Mutating a nanobody against a Streptomyces EVE domain-containing protein

Our target is an EVE domain-containing protein from Streptomyces, or possibly one domain of it: MTIVQNWIYCLRPAQTLMDGELATKEWVSALSETLPDRELCLAARRYMEPGDRVWFYFATPVREIAALAEVRSAPYELPGGSGPRWKVAVALDPHATSALCDQPVPLVALANQHPQGVFRATAADLALLEAHAGLRRERAA

Our starting binder is a nanobody of 113 residues: DVQLVESGGGLVQPGGSLRLSCAASESIAGIRVMAWYRQGPGEQRELVAVIRNNGRTVYADSVKGRFTISRDNAKNMVYLLMSNLRPEDTAVYYCNRNINAPWGQGTQVTVSS

Predicted starting complex, target first:
Amino acid sequence: MTIVQNWIYCLRPAQTLMDGELATKEWVSALSETLPDRELCLAARRYMEPGDRVWFYFATPVREIAALAEVRSAPYELPGGSGPRWKVAVALDPHATSALCDQPVPLVALANQHPQGVFRATAADLALLEAHAGLRRERAA
Amino acid sequence: DVQLVESGGGLVQPGGSLRLSCAASESIAGIRVMAWYRQGPGEQRELVAVIRNNGRTVYADSVKGRFTISRDNAKNMVYLLMSNLRPEDTAVYYCNRNINAPWGQGTQVTVSS
């Protein structure tokens, strides 16, 4: 069985997604509601795989995880680009993102108090993230 | 399903203004989110502006400060006031609650000198 990786992806307020879209909590929430399943282009870690989860951390002043996306492509390289070399397509999860917008996971609840870049979630953080996103119901035992 | 009729588009010079209207066939008072989208030639439909039933608005960075979305629940209308128009705003404009709901025909906005 393939193990789904869970990535925490840090977004700064001034950061632009690869499509030129602002990476604000408000815009990402609006996209998830109005353009469900639209694919977004993100800078990738080389080992990301389709089916992996990307949890968006919105940096200062927001300091919260408030959106979830699924990786839809293997990492790919764009020739001659000016941005990060490896990229992935992701699609926002509208249900999980809505739940996270209603009850975000604040920085103070995360193991890493200084999140930067893109890194894997700890097991403890993942359990909390899944609860807030409403995902744990799929693991009924 | 709600039928939507967009209107108010046309040909306008750069720097000009237009007001788009979206008439809904049913009450929009219970619809949490209404939005304007646009689609340029050969492009995917993109989100322009969002208005929630509590009056909060969100805008694409490319239109912020120039466009204003509003809704009148009593009249079942959504509006997009566009000012300081640029050639890159040229597109067919659509209103909807989300991309998976049935679309209207849209209204063409052309910004050209």
């Amino acid at each position: 069985m393939t193990i789904v990786q869970n990535w925490i992806y840090c977004l700064r307020p001034a950061q632009t997604l690869m499509d030129g879209e602002l990476a604000t909590k408000e815009w990402v929430s609006a996209l998830s509601e109005t353009l469900p399943d639209r694919e977004l282009c993100l800078a990738a870690r080389r080992y990301m795989e389709p089916g992996d989860r990307v949890w968006f951390y919105f940096a200062t002043p927001v300091r919260e995880i408030a959106a979830l996306a699924e990786v839809r492509s293997a990492p790919y390289e764009l020739p001659g680009g000016s941005g990060p070399r490896w990229k992935v397509a992701v699609a926002l999860d509208p249900h999980a993102t809505s739940a996270l917008c209603d009850q975000p996971v604040p920085l103070v609840a995360l193991a890493n108090q200084h999140p930067q870049g893109v890194f894997r979630a700890t097991a403890a953080d993942l359990a909390l993230l899944e609860a807030h996103a409403g995902l744990r119901r799929e693991r009924a035992a | 399903d709600v039928q939507l009729v967009e209107s108010g588009g046309g040909l306008v010079q750069p720097g000009g203004s237009l007001r788009l209207s979206c008439a809904a066939s049913e009450s929009i008072a219970g619809i949490r989110v209404m939005a304007w989208y646009r689609q340029g030639p050969g492009e995917q439909r993109e989100l322009v502006a969002v208005i929630r039933n509590n009056g909060r608005t969100v805008y694409a960075d490319s239109v912020k400060g120039r466009f204003t979305i509003s809704r009148d629940n009593a009249k079942n209308m959504v509006y997009l006031l566009m000012s300081n128009l640029r050639p890159e705003d040229t597109a067919v404009y659509y209103c909807n609650r989300n991309i998976n709901a049935p679309w209207g025909q849209g209204t063409q906005v052309t910004v050209s000198s």

The site centres on a helical stretch of the target from E26 to T34, with loops on either side. The nanobody's framework residues Y37 and L47 lie against it, CDR1 and CDR2 each offer an arginine to target E33, and CDR3 meets the end of the helix. Numbering is sequential along each chain, without an antibody scheme.

The structures are computed, and every change in binding is a prediction rather than a measurement. Each round mutates the best design so far, which we call the template. Mutated residues always belong to the binder.

1. We begin with R52L, V58N and Y59V, all in CDR2. R52 hydrogen-bonds to target S29 and forms a salt bridge with E33, V58 rests on target E26, W27 and A30, and Y59 grazes W27. The variant is predicted to bind far worse, and it cannot be placed reliably on the target. Leucine can supply neither of the arginine's polar interactions, which may be part of the cost.

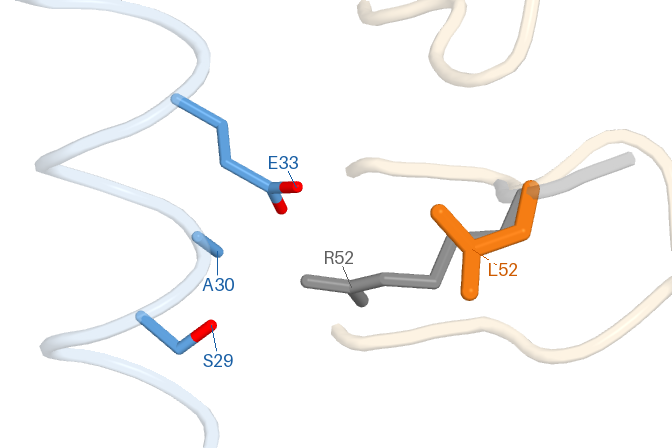
R52L overlaid on the template's pose, with the old side chain gray, the new one orange, and target S29, A30 and E33 blue. Here and below, any dashes link polar atoms that lie close in one sampled model; the discussion ignores those that don't recur across predictions.

2. Again from the starting design, V58T changes the valine lying on target E26, W27 and A30, while N100Y replaces a CDR3 residue that brushes target P36. The modelled interface deteriorates sharply, leaving no trustworthy arrangement. Threonine resembles valine in shape, so its hydroxyl may be unwelcome beside W27, although the tyrosine could also be responsible.

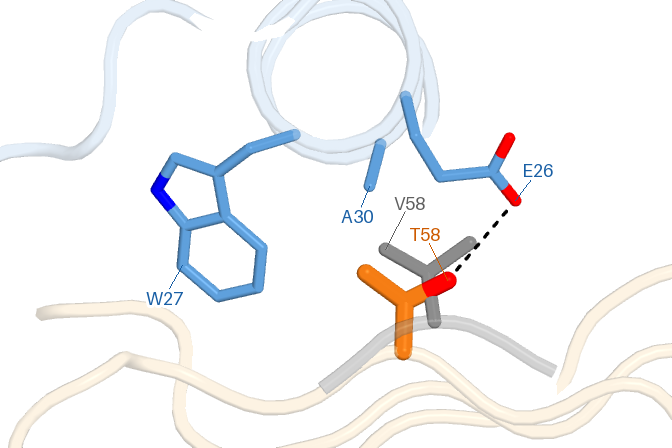
V58T beside target E26, W27 and A30.

3. Now take V50W, R52S and N100V. V50, in CDR2, sits on target A30, R52 engages S29 and E33, and N100 lightly touches P36. These mutations are predicted to impair binding severely, and the binder's position becomes uncertain. Plausibly tryptophan is too large to fit against the helix, and serine too short to replace arginine.

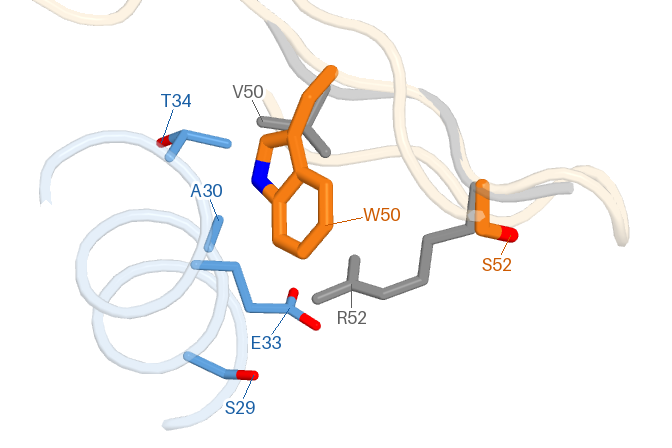
V50W and R52S on the template's pose, with target S29, A30, E33 and T34.

4. R32I replaces the CDR1 arginine paired with target E33. With it come Y59N and N100I, at positions that skim target W27 and P36, respectively. Predicted binding is much worse, with no dependable complex to inspect. Losing a positive charge near the glutamate is one possible cause.

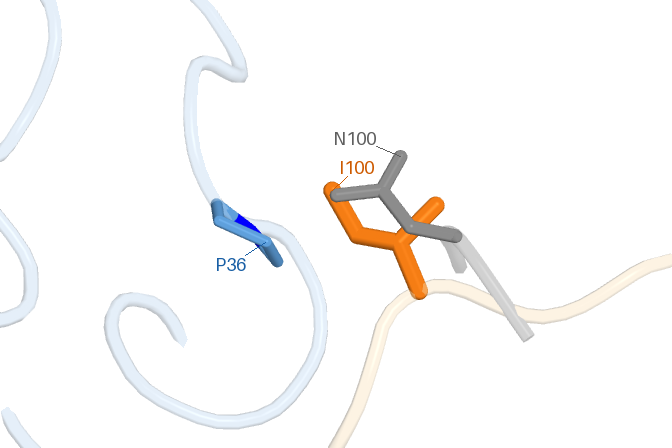
N100I on the template's pose, near target P36.

5. V33I comes alone, at a CDR1 valine that only just reaches target E33 and T34. It is predicted to improve binding, and the variant becomes the template. I33 now lies against both residues. The gain belongs to this mutation, probably because the extra carbon fills a small gap beside the helix.

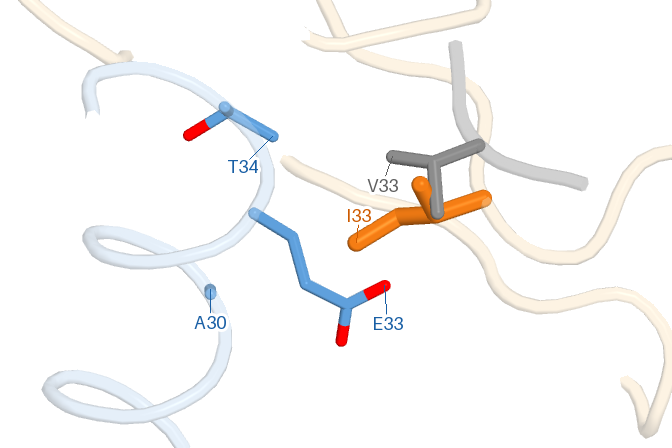
V33I facing target A30, E33 and T34.

6. Next are R32K and A35T in CDR1, with I99Y in CDR3. In this template their contacts are faint: R32 with target E33 and D102, A35 with T34, and I99 with T34 and P36. The variant is predicted to bind worse and is set aside. Binder T35 meets target T34, Y99 covers target L35 and P36, and binder Q44 reaches target R38. However, binder V50 leaves A30 and R52 loses its hydrogen bond to S29, suggesting that contact near the loop comes at the expense of the grip on the helix.

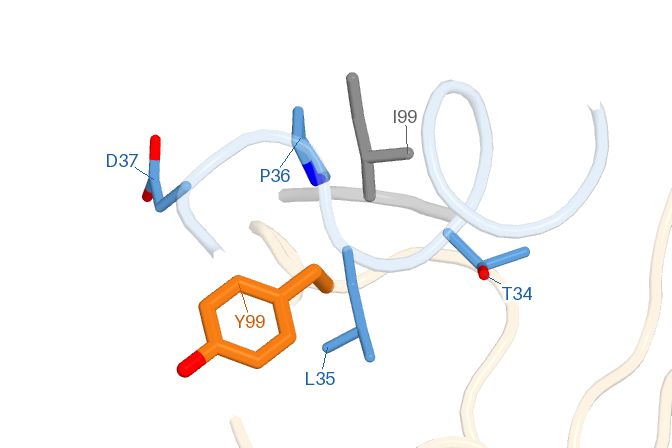
I99Y with target T34, L35, P36 and D37, the template overlaid on the variant's pose.

7. We return to CDR2 for R52K, V58R and Y59W. R52 holds target S29 and E33, V58 contacts E26 and W27, and Y59 brushes L22 and W27. The modelled interface deteriorates greatly, and no clear binding mode emerges. Lysine keeps the charge but may miss arginine's hydrogen-bond geometry, while the larger residues may crowd W27.

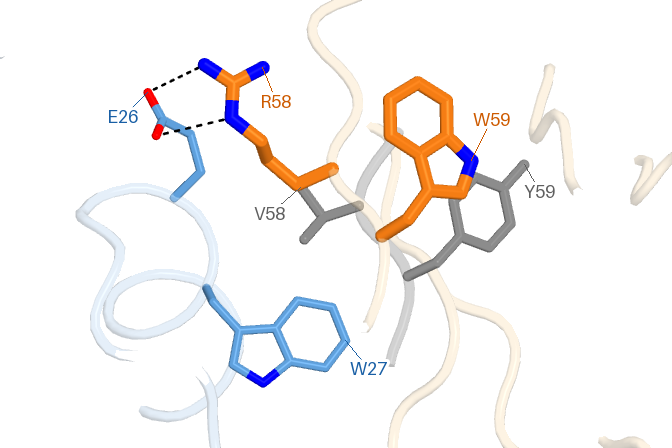
V58R and Y59W beside target E26 and W27.

8. A35R lengthens a side chain that grazes target T34, and V58G removes one that rests on target E26 and W27. Together they are predicted to impair binding heavily. Without a reliable structure, we can only infer that arginine lacks room, or that glycine gives up useful contact and loosens the backbone.

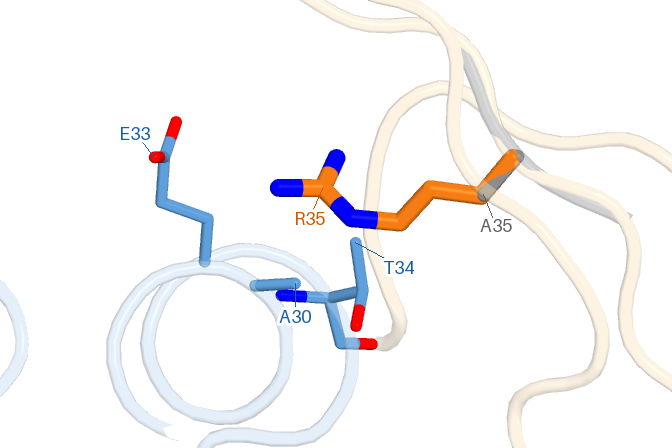
A35R on the template's pose, with target A30, E33 and T34.

9. Consider V58A, Y59V and N98S. V58 lies on target E26 and W27, Y59 skims L22 and W27, and N98 in CDR3 currently has no consistent partner. The variant is predicted to bind better, so all three enter the template. A58 keeps the W27 contact, V59 stays peripheral, S98 brushes target E33 and T34, and binder I33 now also reaches A30. Smaller side chains may let the helix settle closer, although we cannot credit any one mutation.

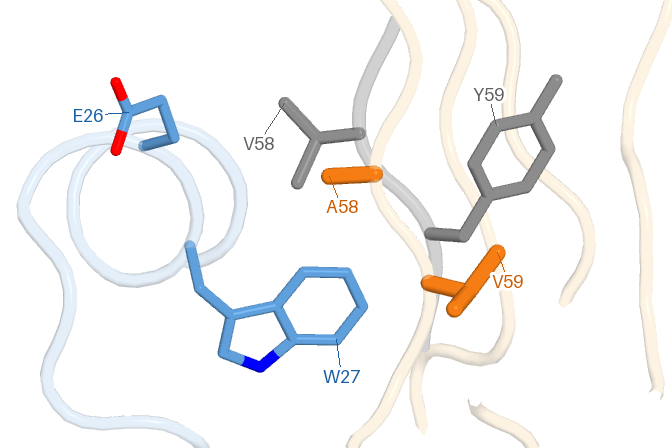
V58A and Y59V beside target E26 and W27.

10. R32Y replaces an arginine that is again salt-bridged to target E33, and A58T enlarges the alanine on target W27. Predicted binding falls steeply, and the placement is unreliable. The lost charge, a polar branch against the tryptophan, or both could explain it.

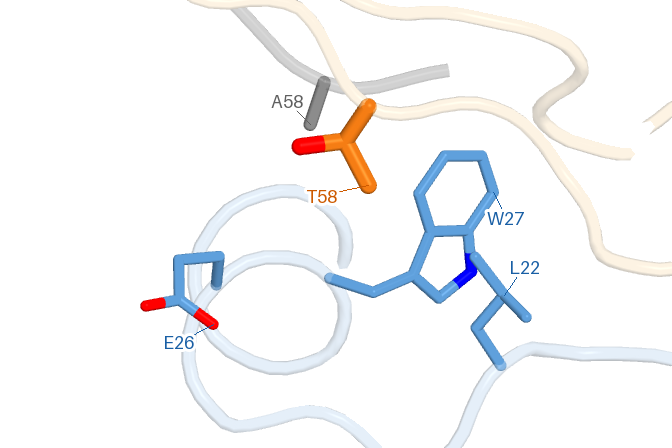
A58T among target L22, E26 and W27.

11. I33V shortens the residue lying across target A30, E33 and T34, while R97W changes a CDR3 arginine in slight contact with T34. This pair is predicted to bind far worse, with no credible docked arrangement. Undoing round 5 probably contributes, and the bulky tryptophan may disturb CDR3.

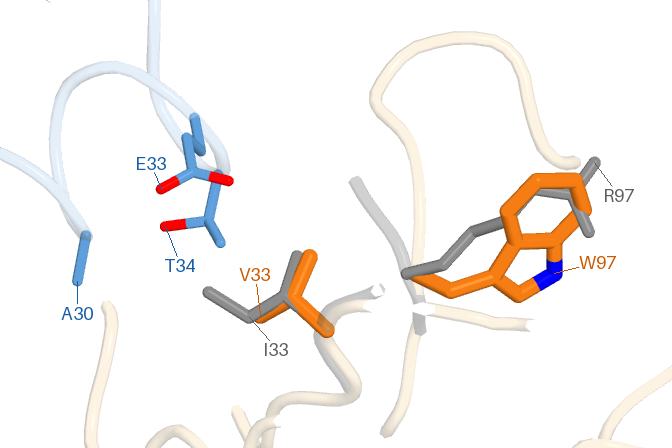
I33V and R97W on the template's pose, with target A30, E33 and T34.

12. R32Y, R52F and S98H introduce rings around target E33. Both arginines pair with that glutamate, R52 also bonds to S29, and S98 grazes E33 and T34. The modelled interface deteriorates badly, and its contacts cannot be trusted. A likely reason is that E33 is left without its positive partners.

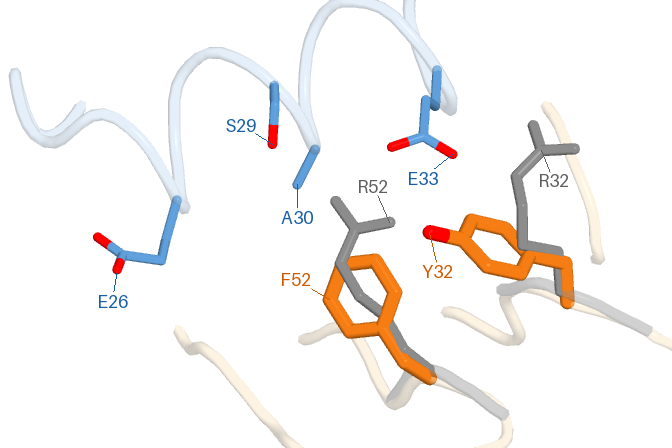
R52F and R32Y on the template's pose, with target E26, S29, A30 and E33.

13. I33V and V59Y restore two starting residues. In the template, I33 spans target A30, E33 and T34, and V59 just reaches L22 and W27. The reversal is predicted to impair binding greatly. V33 keeps only T34, Y59 skims W27, and binder I99 loses its packing against target P36. Read alongside round 5, this suggests that isoleucine's reach matters, though position 59 may contribute.

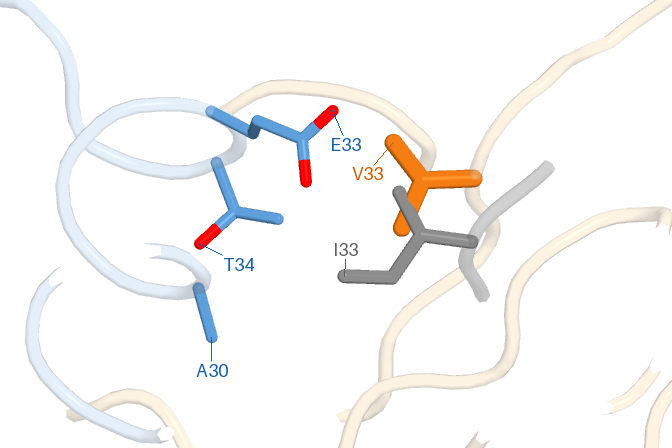
I33V facing target A30, E33 and T34.

14. R32G, I33L and A35T all fall in CDR1. R32 pairs with target E33, I33 covers A30, E33 and T34, and A35 brushes T34. The variant is predicted to bind much worse and finds no convincing position. Leucine's different branching may fit poorly, but we cannot separate that from the lost charge or the larger residue at 35.

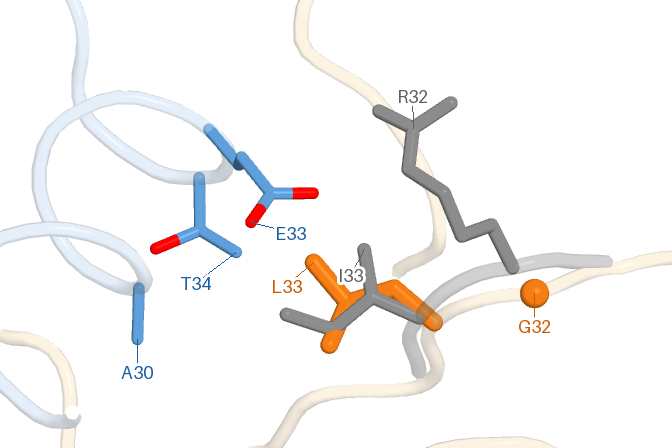
I33L and R32G on the template's pose, with target A30, E33 and T34.

15. With R32T, A58T and R97Y, we change the salt bridge to target E33, the contact with W27 and a light touch on T34, respectively. The predicted loss of binding is large, and the geometry is uncertain. As in round 10, an uncharged residue at 32 accompanies threonine at 58, so both remain suspects, along with the tyrosine.

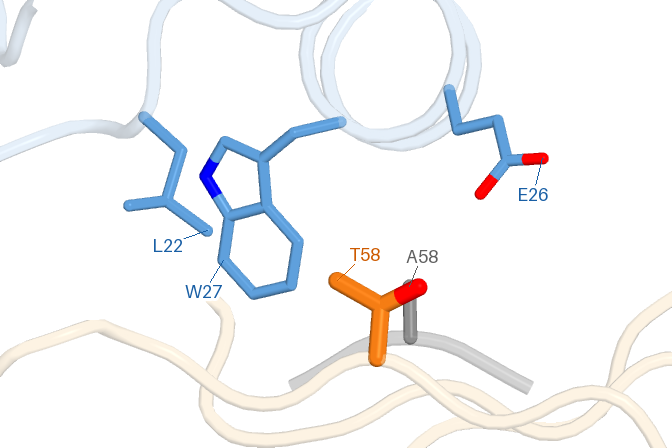
A58T with target L22, E26 and W27.

16. N53S alters a CDR2 residue with no regular target contact. I99E alters one that lies on target L35 and P36 and shares a backbone hydrogen bond with T34. The modelled interface improves, and we carry both forward. E99 keeps those interactions, contacts target D37 and hydrogen-bonds to the backbone of D37 and R38. Binder R45 and D61 also gain backbone hydrogen bonds with target R38 and E21, respectively. The new bonds seem to outweigh the like charge of nearby D37, making E99 the likelier contributor, though it is not tested alone.

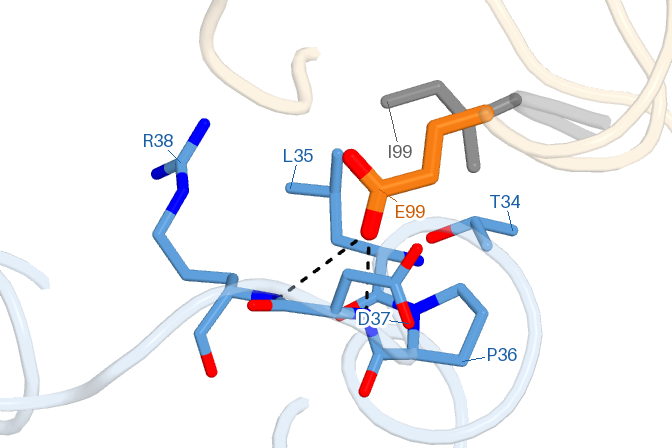
I99E along target T34, L35, P36, D37 and R38.

17. One position along in each loop, we have N54T and N100R. N54 has no lasting partner on the target, and N100 grazes target P36 and D37. The pair is predicted to improve binding and joins the template. R100 lies against P36 and forms a salt bridge with D37, T54 makes no steady contact, and the bond from binder D61 to target E21 disappears. Charge pairing is the plausible explanation, although an indirect effect of T54 remains possible.

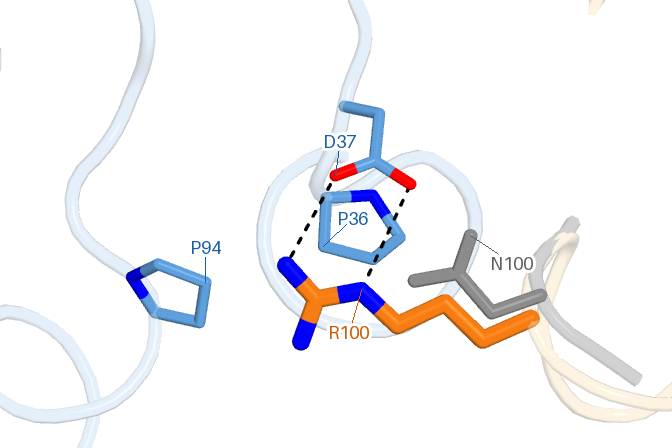
N100R near target P36, D37 and P94.

18. R97L replaces the arginine brushing target E33 and T34, and E99S shortens the glutamate that runs along the target from T34 to R38. The variant is predicted to bind far worse, so the template stands. L97 has no stable contact, and S99 only skims T34 and P36. Binder R45 loses its bond to R38, while binder L47 and R100 lose their packing on T34 and P36, respectively. Serine is probably too short to hold the loop, and R97 may also help shape CDR3.

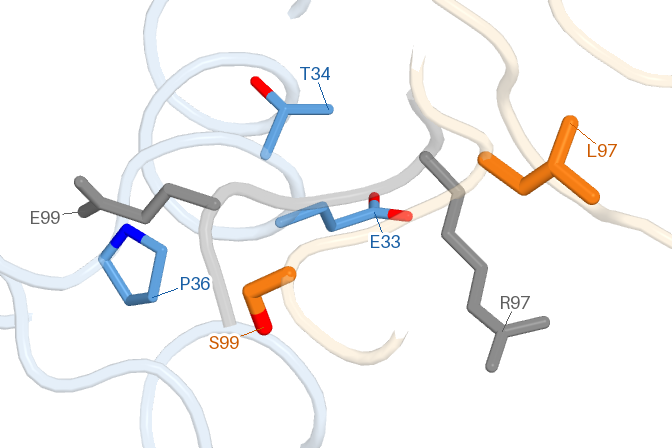
E99S and R97L with target E33, T34 and P36, the template overlaid on the variant's pose.

The best design is therefore the one from round 17, carrying V33I, N53S, N54T, V58A, Y59V, N98S, I99E and N100R. It is predicted to bind far better than the start, and its interface is modelled with confidence.

Here is its sequence: DVQLVESGGGLVQPGGSLRLSCAASESIAGIRIMAWYRQGPGEQRELVAVIRSTGRTAVADSVKGRFTISRDNAKNMVYLLMSNLRPEDTAVYYCNRSERAPWGQGTQVTVSS

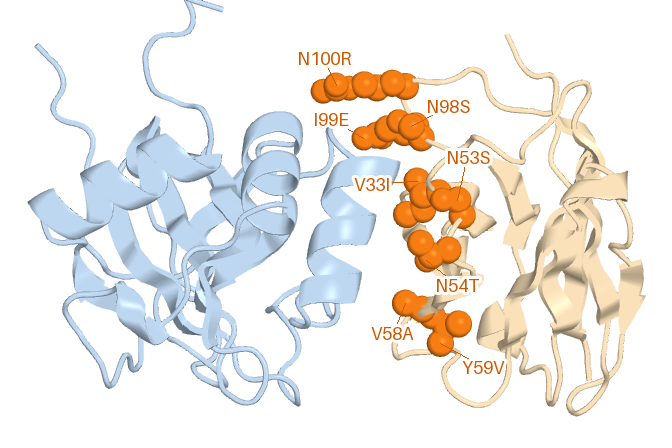
The whole final complex, with the target pale blue, the binder pale orange and side chains that differ from the start as orange spheres.

So what does this target want? Along its helix, the predictions favor a close, largely nonpolar fit. Binder Y37, L47 and V50 provide the base, with Y37 also hydrogen-bonding to the backbone of target T34. Isoleucine at 33 is the one gain shown by a lone mutation, and small alanines at 35, 58 and 60 suit the space beside target T34 and W27.

Around that patch, they favor arginines facing the target's acidic residues: R52 at E33, R56 at E26 and R100 at D37. R32 and R97 also look worth keeping, although neither is a firm contact in the final model. At 99, they favor a glutamate that can reach the backbone of target D37 and R38.

The predictions argue against replacing the arginines near target E33, adding bulk at binder positions 35 or 50, putting a polar residue or glycine at 58, and shortening I33 or E99. Most of these warnings come from combined mutations, so they are less certain for any single position.